Scientist: The target is an Hpt domain-containing protein from Planctomycetota.

Target sequence: MEKENFNINEALSRLDGDAGLLRELAGLFLENYPAQLEGIQSAVAQNDSKALENAAHNIKGSAGVICAKPVFEVAQRLEIMGKENNLTSVKEIYATLEKELGRLRSKLEAIIVENPL

Starting minibinder: NPKAEKIKARREYIDDMFYFIDNLKKMAKKVAKKIKEKPNPDLEKKLKRYIRIIKKLKKILKKLLKELKEIISQ

Predicted structure:
């Protein structure tokens, strides 16, 4: 709870206090992450390490900009697994990413509700 | 080393921002292509939104780069 609220304050600080921009980025993340997650799923299903590295890098960048550290860390782990061509346990790490994205979704929806356009 | 850690964290965020802006530009190009093929008010709103976000993020990125240079020079 407190760590997640602290991450929102970190995101605001890095975005020059622009709460409207943070809300826009939250909405954009919610719109885009399902397709990004499908890209990772496809790479995992095909054992395609290069595709996994690239797809994981996309979510990592999006999560990094909004300071969503739990998602960022799992995406970074998947990126490294793809980069090293070592997909051992990759399905378990993918499941962790889905879980963390679900948790992040709830927080981003709250940000949008608190700051309606 | 607190200074080194601060520089590393800022470099990582700046790199994330560069990558995010580039990805958003690619998405904007895809939307613009769809609008040319078949005009759509929802897609036009989406494109304007992407362009507005890109402009704001570029301004922030310039500021972050300037601040990083100042930290390194101290």
């Amino acid at each position: 709870m407190e760590k997640e609220n602290f991450n929102i304050n970190e995101a605001l600080s890095r975005l020059d206090g622009d709460a409207g921009l943070l809300r826009e980025l939250a909405g954009l993340f919610l719109e885009n992450y399902p397709a990004q997650l499908e890209g990772i799923q496809s790479a995992v299903a095909q054992n395609d390490s290069k595709a996994l590295e690239n797809a994981a890098h996309n979510i990592k960048g999006s999560a990094g900009v909004i300071c969503a550290k739990p998602v960022f860390e799992v995406a970074q782990r998947l990126e490294i697994m793809g980069k090293e061509n070592n997909l051992t346990s990759v399905k378990e790490i993918y499941a962790t990413l889905e879980k963390e994205l679900g948790r992040l979704r709830s927080k981003l929806e709250a940000i949008i509700v608190e700051n309606p356009l | 080393n607190p200074k080194a850690e601060k520089i590393k964290a800022r470099r990582e965020y700046i790199d994330d921002m560069f990558y995010f802006i580039d990805n958003l530009k690619k998405m904007a190009k895809k939307v613009a292509k769809k609008i040319k093929e078949k005009p759509n008010p929802d897609l036009e709103k989406k494109l304007k939104r992407y362009i507005r976000i890109i402009k704001k993020l570029k301004k922030i990125l310039k500021k972050l780069l300037k601040e990083l240079k100042e930290i390194i020079s101290q």

Colleague: None of these binders has been made or tested; their structures and binding effects are all predictions.

Scientist: The first candidate gives the binder asparagine in place of Met17, histidine in place of Arg49 and methionine in place of Leu57. Is that favourable or unfavourable for binding?

Colleague: Unfavourable, by prediction. Binder Arg49 forms salt bridges with target Glu24 and Glu31, whereas the shorter, mostly uncharged histidine only hydrogen-bonds to Glu24. Polar Asn17 also gives up most of methionine's contact with target Val65. Met57 reaches more of the hydrophobic surface, but apparently cannot compensate.

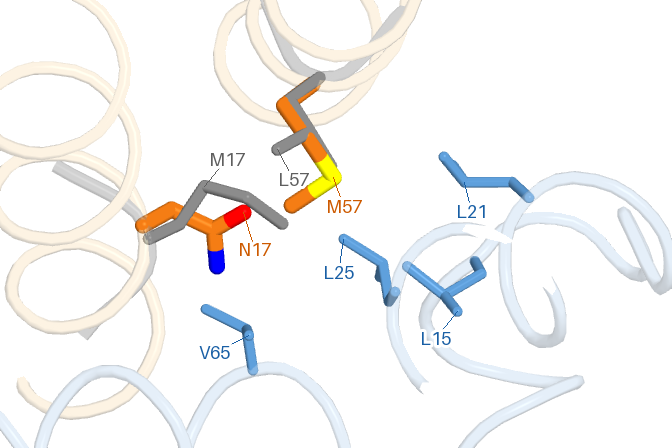
Methionine in place of Leu57 and asparagine in place of Met17, with old side chains gray, new ones orange and target Leu15, Leu21, Leu25 and Val65 blue. Throughout, dashed lines are the polar contacts of just the one model drawn; the text goes by what most predictions agree on, which may be fewer bonds.

Scientist: True or false: binding changes very little with tryptophan in place of Tyr13, lysine in place of Arg52 and aspartate in place of Leu64.

Colleague: False; predicted binding deteriorates. Binder Tyr13 lies against target Arg14, Gly64 and Val65 and hydrogen-bonds to the Val65 backbone. Tryptophan loses that bond and the Gly64 contact. Lys52, though still positive, drops the salt bridge to target Glu24. Either loss could matter, while binder Leu64 has little contact to lose.

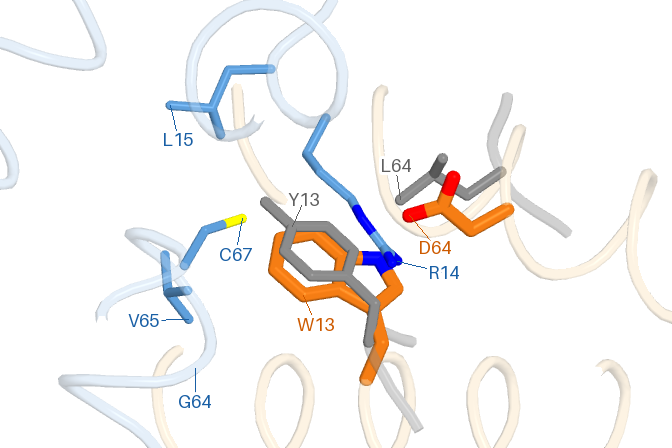
Tryptophan in place of Tyr13 and aspartate in place of Leu64, with target Arg14, Gly64 and Val65.

Scientist: Would histidine in place of Tyr19, threonine in place of Asn23 and tryptophan in place of Leu57 be worth keeping?

Colleague: No, modelled binding declines sharply. His19 loses tyrosine's hold on target His57 and Asn58. The binder also shifts, and its Tyr13 parts from target Val65. Bulky tryptophan among the target's leucines may force that movement, though the replacements cannot be separated.

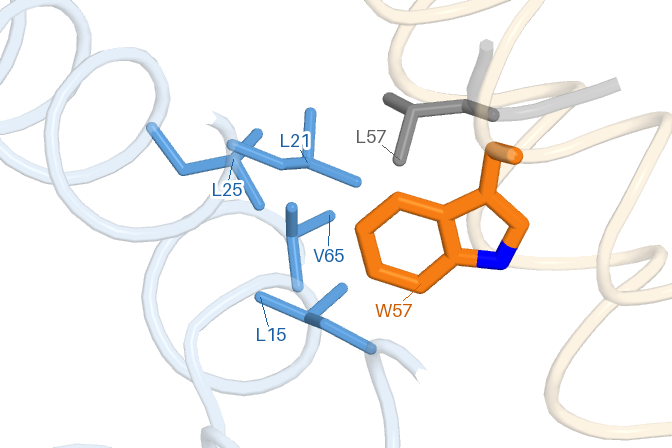
Tryptophan in place of Leu57, with target Leu15, Leu21, Leu25 and Val65.

Scientist: Is binding diminished with serine in place of Tyr19, arginine in place of Phe20 and valine in place of Leu24?

Colleague: No, it is predicted to be about the same, so the parent sequence stays. The binder shifts, its Tyr13 leaves target Val65, and Arg20 sits near the like charge of target Arg14. New contacts may offset this: binder Asp16 forms a salt bridge with that arginine, and binder Val24 and Met27 meet target Val65 and Ser62, respectively.

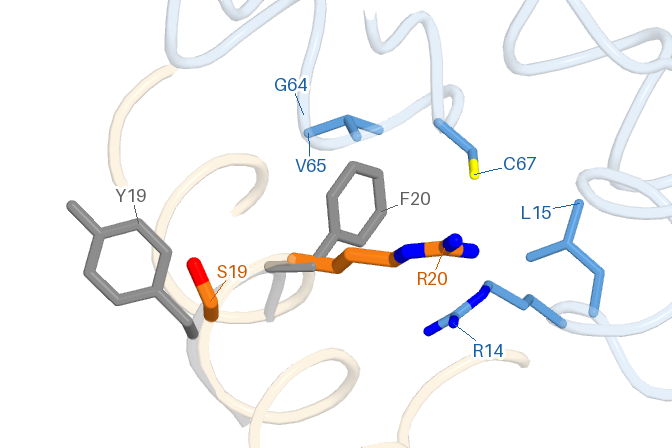
Arginine in place of Phe20 and serine in place of Tyr19, with the old binder laid onto the new pose beside target Arg14 and Val65.

Scientist: Up, down or flat: binding with methionine in place of Arg49, alanine in place of Leu57 and serine in place of Lys63?

Colleague: Down, as computed. Met49 cannot form salt bridges with the target's glutamates, and Ser63 trades the bridge to target Asp16 for a hydrogen bond. Ala57 falls short of target Leu21 and Leu25. Lost charge pairing and lost hydrophobic packing are both plausible causes.

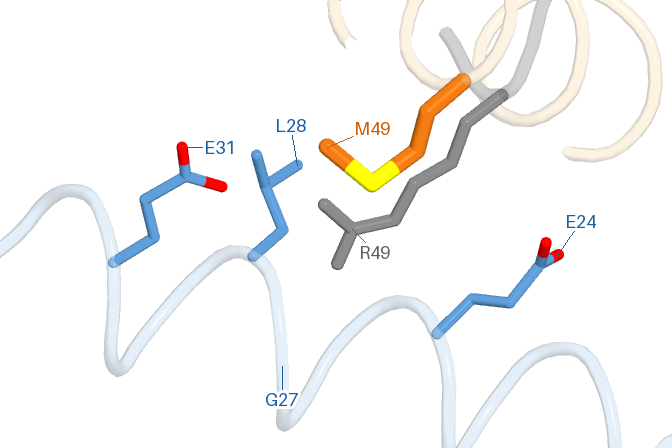
Methionine in place of Arg49, with target Glu24, Leu28 and Glu31.

Scientist: With phenylalanine in place of Tyr13, aspartate in place of Asn23 and glycine in place of Lys63, does the candidate bind more tightly than the parent sequence?

Colleague: No, less tightly in the prediction. Phe13 preserves the ring's packing but lacks the hydroxyl to bond with the backbone of target Val65. Gly63 loses touch with target Asp16 and may loosen its own helix. Binder Phe20 and Leu24 also come off target Leu28.

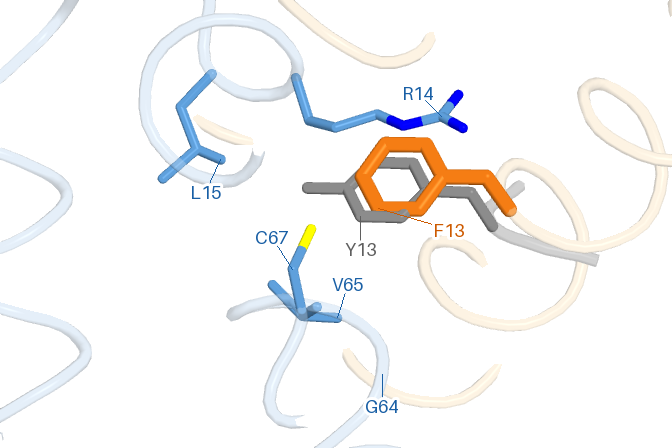
Phenylalanine in place of Tyr13, with target Arg14, Gly64 and Val65.

Scientist: Favourable or unfavourable: arginine in place of Tyr13, glutamate in place of Met17 and arginine in place of Ile53?

Colleague: Strongly unfavourable, by prediction. The candidate cannot be placed reliably on the target, so there are no contacts to explain the result. One possibility is the cost of burying charges where the parent sequence packs uncharged side chains against target Val65 and Glu24.

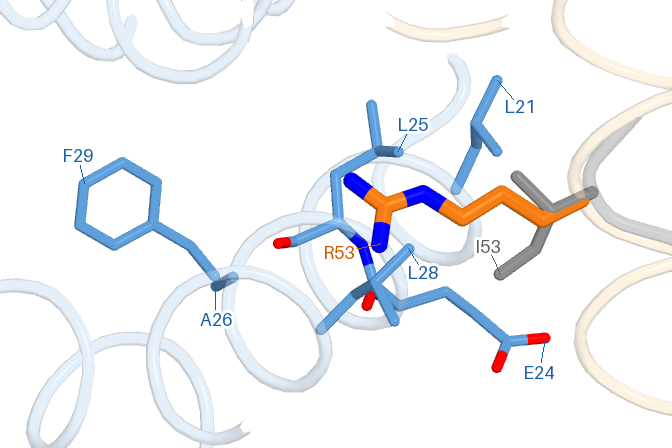
Arginine in place of Ile53, with the candidate laid onto the earlier pose beside target Glu24, Leu25 and Leu28.

Scientist: True or false: aspartate in place of Ala9, glutamine in place of Glu12 and serine in place of Tyr19 leave binding much as it is.

Colleague: False; predicted binding improves, and this becomes the parent sequence. Where Ala9 only grazes target Arg14, aspartate forms a salt bridge. Neutral Gln12 rests on target Phe72, a surface that probably suits it better than a charged glutamate. Ser19 loses target Asn58 but hydrogen-bonds to target His57. The gain belongs to the combination.

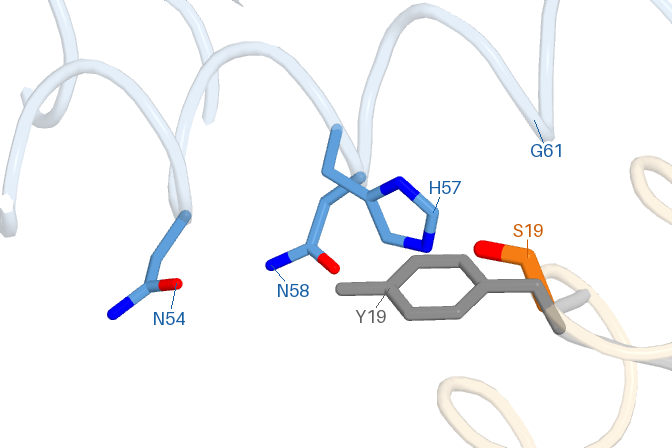
Serine in place of Tyr19, with target His57, Asn58 and Gly61.

Scientist: Would it pay to adopt glutamate in place of Arg52, alanine in place of Ile53 and arginine in place of Lys63?

Colleague: Not especially; computed binding barely changes, and they are not kept. Binder positions 52 and 53 give up their salt bridge and packing with target Glu24, while Arg63 preserves the bridge to target Asp16. A new hydrogen bond from binder Asn23 to the backbone of target Asn58 may help balance the losses.

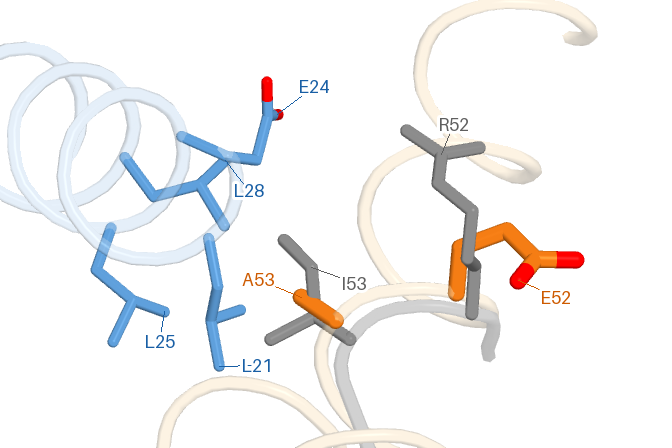
Alanine in place of Ile53 and glutamate in place of Arg52, with target Glu24, Leu25 and Leu28.

Scientist: Is binding diminished by asparagine in place of the binder's Asp16, leucine in place of Phe20 and glutamine in place of Asn23?

Colleague: No, it is predicted to be enhanced, and these replacements join the parent sequence. Binder Asn23 only brushes the target. Glutamine, a carbon longer, hydrogen-bonds to target Gln36, Ser62 and the Asn58 backbone. Binder Asn16 lies over target Gly61 and Gly64, while Leu20 retains only target Val65 from phenylalanine's broader footprint. The new bonds plausibly outweigh the lost packing, although glutamine's contribution is not isolated.

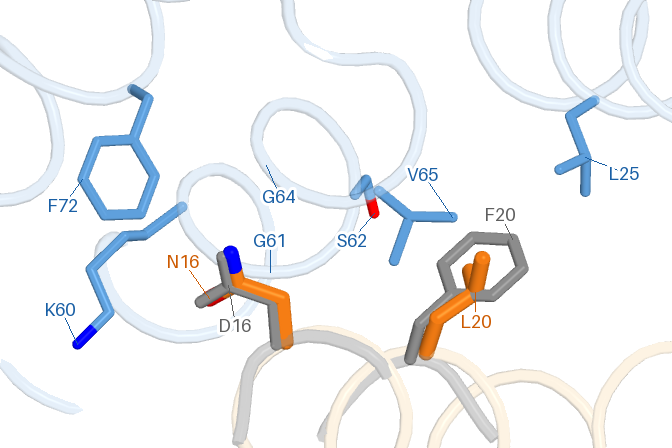
Asparagine in place of binder Asp16 and leucine in place of Phe20, with target Gly61, Gly64 and Val65.

Scientist: Does binding go up, go down or stay flat with methionine in place of Gln12, glutamine in place of Asn16 and tyrosine in place of Leu57?

Colleague: Far down, in the prediction. Met12 and Gln16 both reach target Phe72, and Tyr57 spreads over target Leu15, Leu25 and Val65. However, binder Met17 leaves Val65, binder Ser19 leaves target His57, and binder Gln23 loses its bond to target Gln36. The large ring may be crowding the binder's first helix.

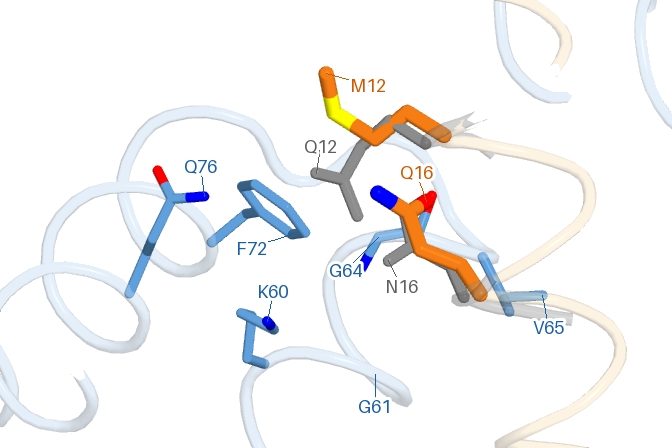
Glutamine in place of Asn16 and methionine in place of Gln12, with target Gly64 and Phe72.

Scientist: Is binding tighter with aspartate in place of Asn16, tyrosine in place of Gln23 and phenylalanine in place of Leu57?

Colleague: No, it is expected to be weaker. Tyr23 leans on target Asn32, Gln36 and Asn58 but makes none of glutamine's hydrogen bonds. Binder Asp16 adds contact with target Phe72, and Phe57 with target Leu21 and Val65. Broader contact seems a poor substitute here for well-placed polar bonds.

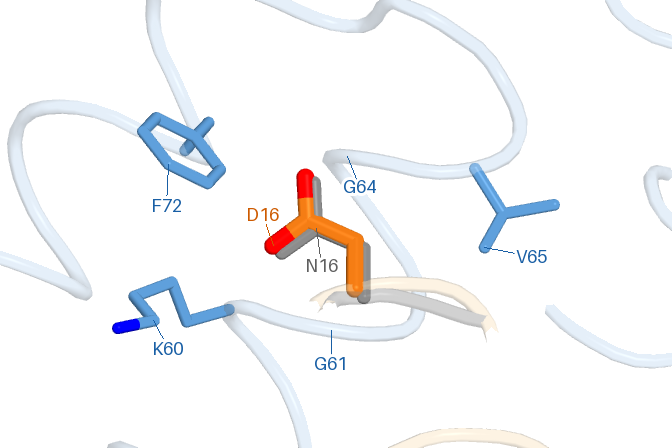
Aspartate in place of Asn16, with target Gly61, Gly64 and Phe72.

Scientist: Are leucine in place of Tyr13, valine in place of Asn16 and aspartate in place of Leu57 favourable or unfavourable together?

Colleague: Very unfavourable, as modelled. The binder sits differently, and Leu13 merely skims target Arg14, without tyrosine's bond to the backbone. Asp57 abandons target Leu25, as might be expected of a charge offered to a hydrophobic patch.

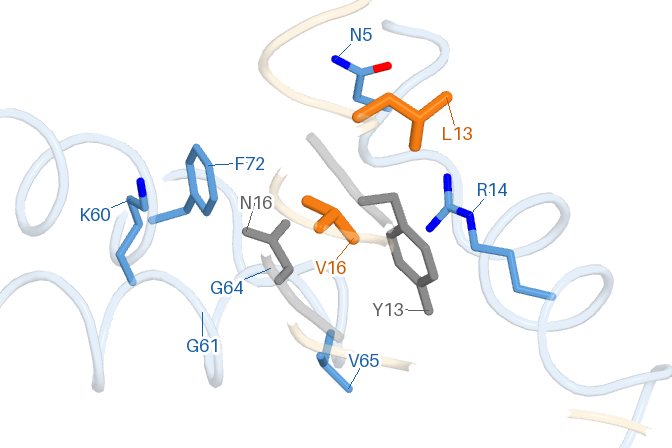
Valine in place of Asn16 and leucine in place of Tyr13, with target Arg14, Gly64, Val65 and Phe72.

Scientist: True or false: threonine in place of Ser19, phenylalanine in place of Leu20 and histidine in place of Gln23 make little difference.

Colleague: False; computed binding deteriorates. Thr19 gains a hydrogen bond to target His57, and Phe20 regains target Leu25 and Ser62. But His23 hardly reaches target Gln36 and Asn58, so the loss of glutamine's bonds is again a likely cost.

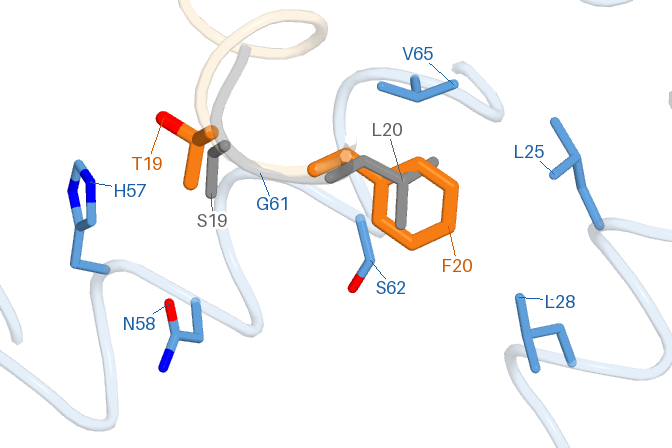
Phenylalanine in place of Leu20 and threonine in place of Ser19, with target Leu25, His57, Ser62 and Val65.

Scientist: Would phenylalanine in place of Tyr13, phenylalanine in place of Leu20 and serine in place of Gln23 be worth keeping?

Colleague: No, predicted binding declines. Short Ser23 makes no lasting contact, and Phe13 loses both target Gly64 and the bond to target Val65. The wider packing of Phe20 apparently cannot make up for these losses.

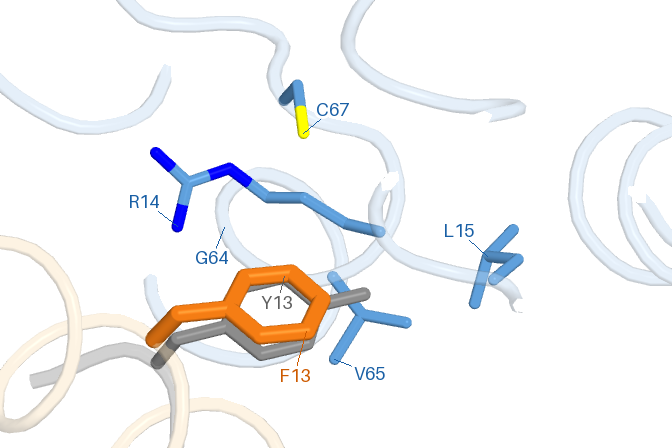
Phenylalanine in place of Tyr13, shown with target Arg14, Gly64 and Val65.

Scientist: Is binding diminished with leucine in place of Gln12, asparagine in place of Tyr13 and alanine in place of Ser19?

Colleague: Yes, the prediction has it diminished. Leu12 still meets target Phe72, and Ala19 still meets target His57. That makes Asn13 the likeliest cause: it touches target Arg14 but no longer reaches Gly64 or Val65.

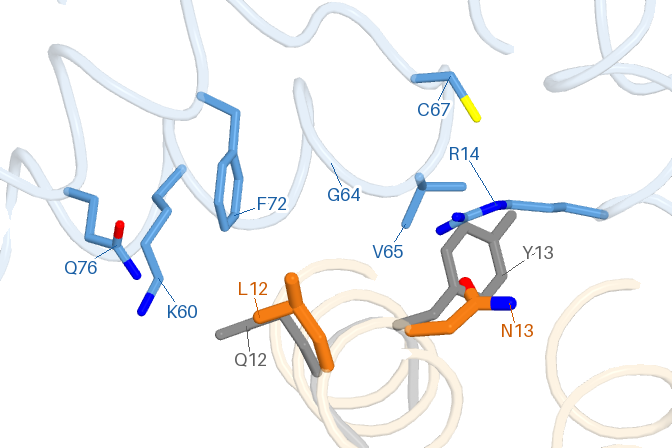
Asparagine in place of Tyr13 and leucine in place of Gln12, with target Arg14, Val65 and Phe72.

Scientist: Which design is best overall?

Colleague: The current parent sequence, which carries Asp9, Gln12, Asn16, Ser19, Leu20 and Gln23. It is predicted to bind better than the start, with a confidently modelled interface.

Final sequence: NPKAEKIKDRRQYIDNMFSLIDQLKKMAKKVAKKIKEKPNPDLEKKLKRYIRIIKKLKKILKKLLKELKEIISQ

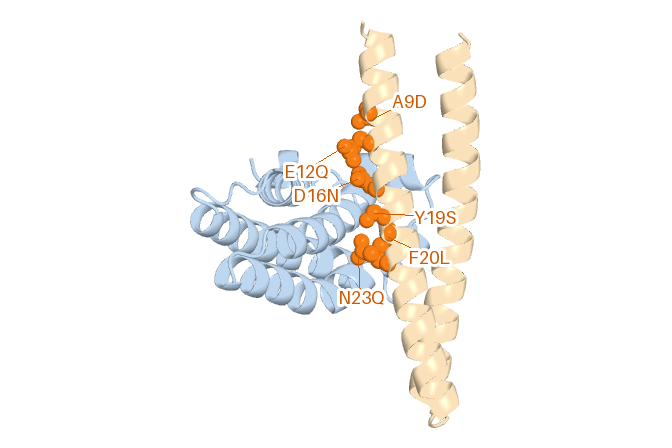
The final complex, with the target pale blue, the binder pale orange and side chains that differ from the start as orange spheres.

Scientist: What does this target want from a binder?

Colleague: Replacements come in groups, so each position's role is inferred. On the binder's first helix, the predictions favour tyrosine at 13, packing and hydrogen-bonding at target Val65, and glutamine at 23, reaching target Gln36, Asn58 and Ser62. Supporting them are an acid at 9 for target Arg14, neutral amides at 12 and 16, serine at 19, and hydrophobic side chains at 17 and 20.

On the second helix, they favour leucine at 57 against target Leu25, and positive residues at 49, 56 and 63 facing target Glu31, Asp18 and Asp16. Binder positions 52 and 53 look more tolerant. The predictions discourage trading away the hydrogen bonds of Tyr13 or Gln23, or making position 57 bulky, tiny or charged, even when the new side chain touches more of the target.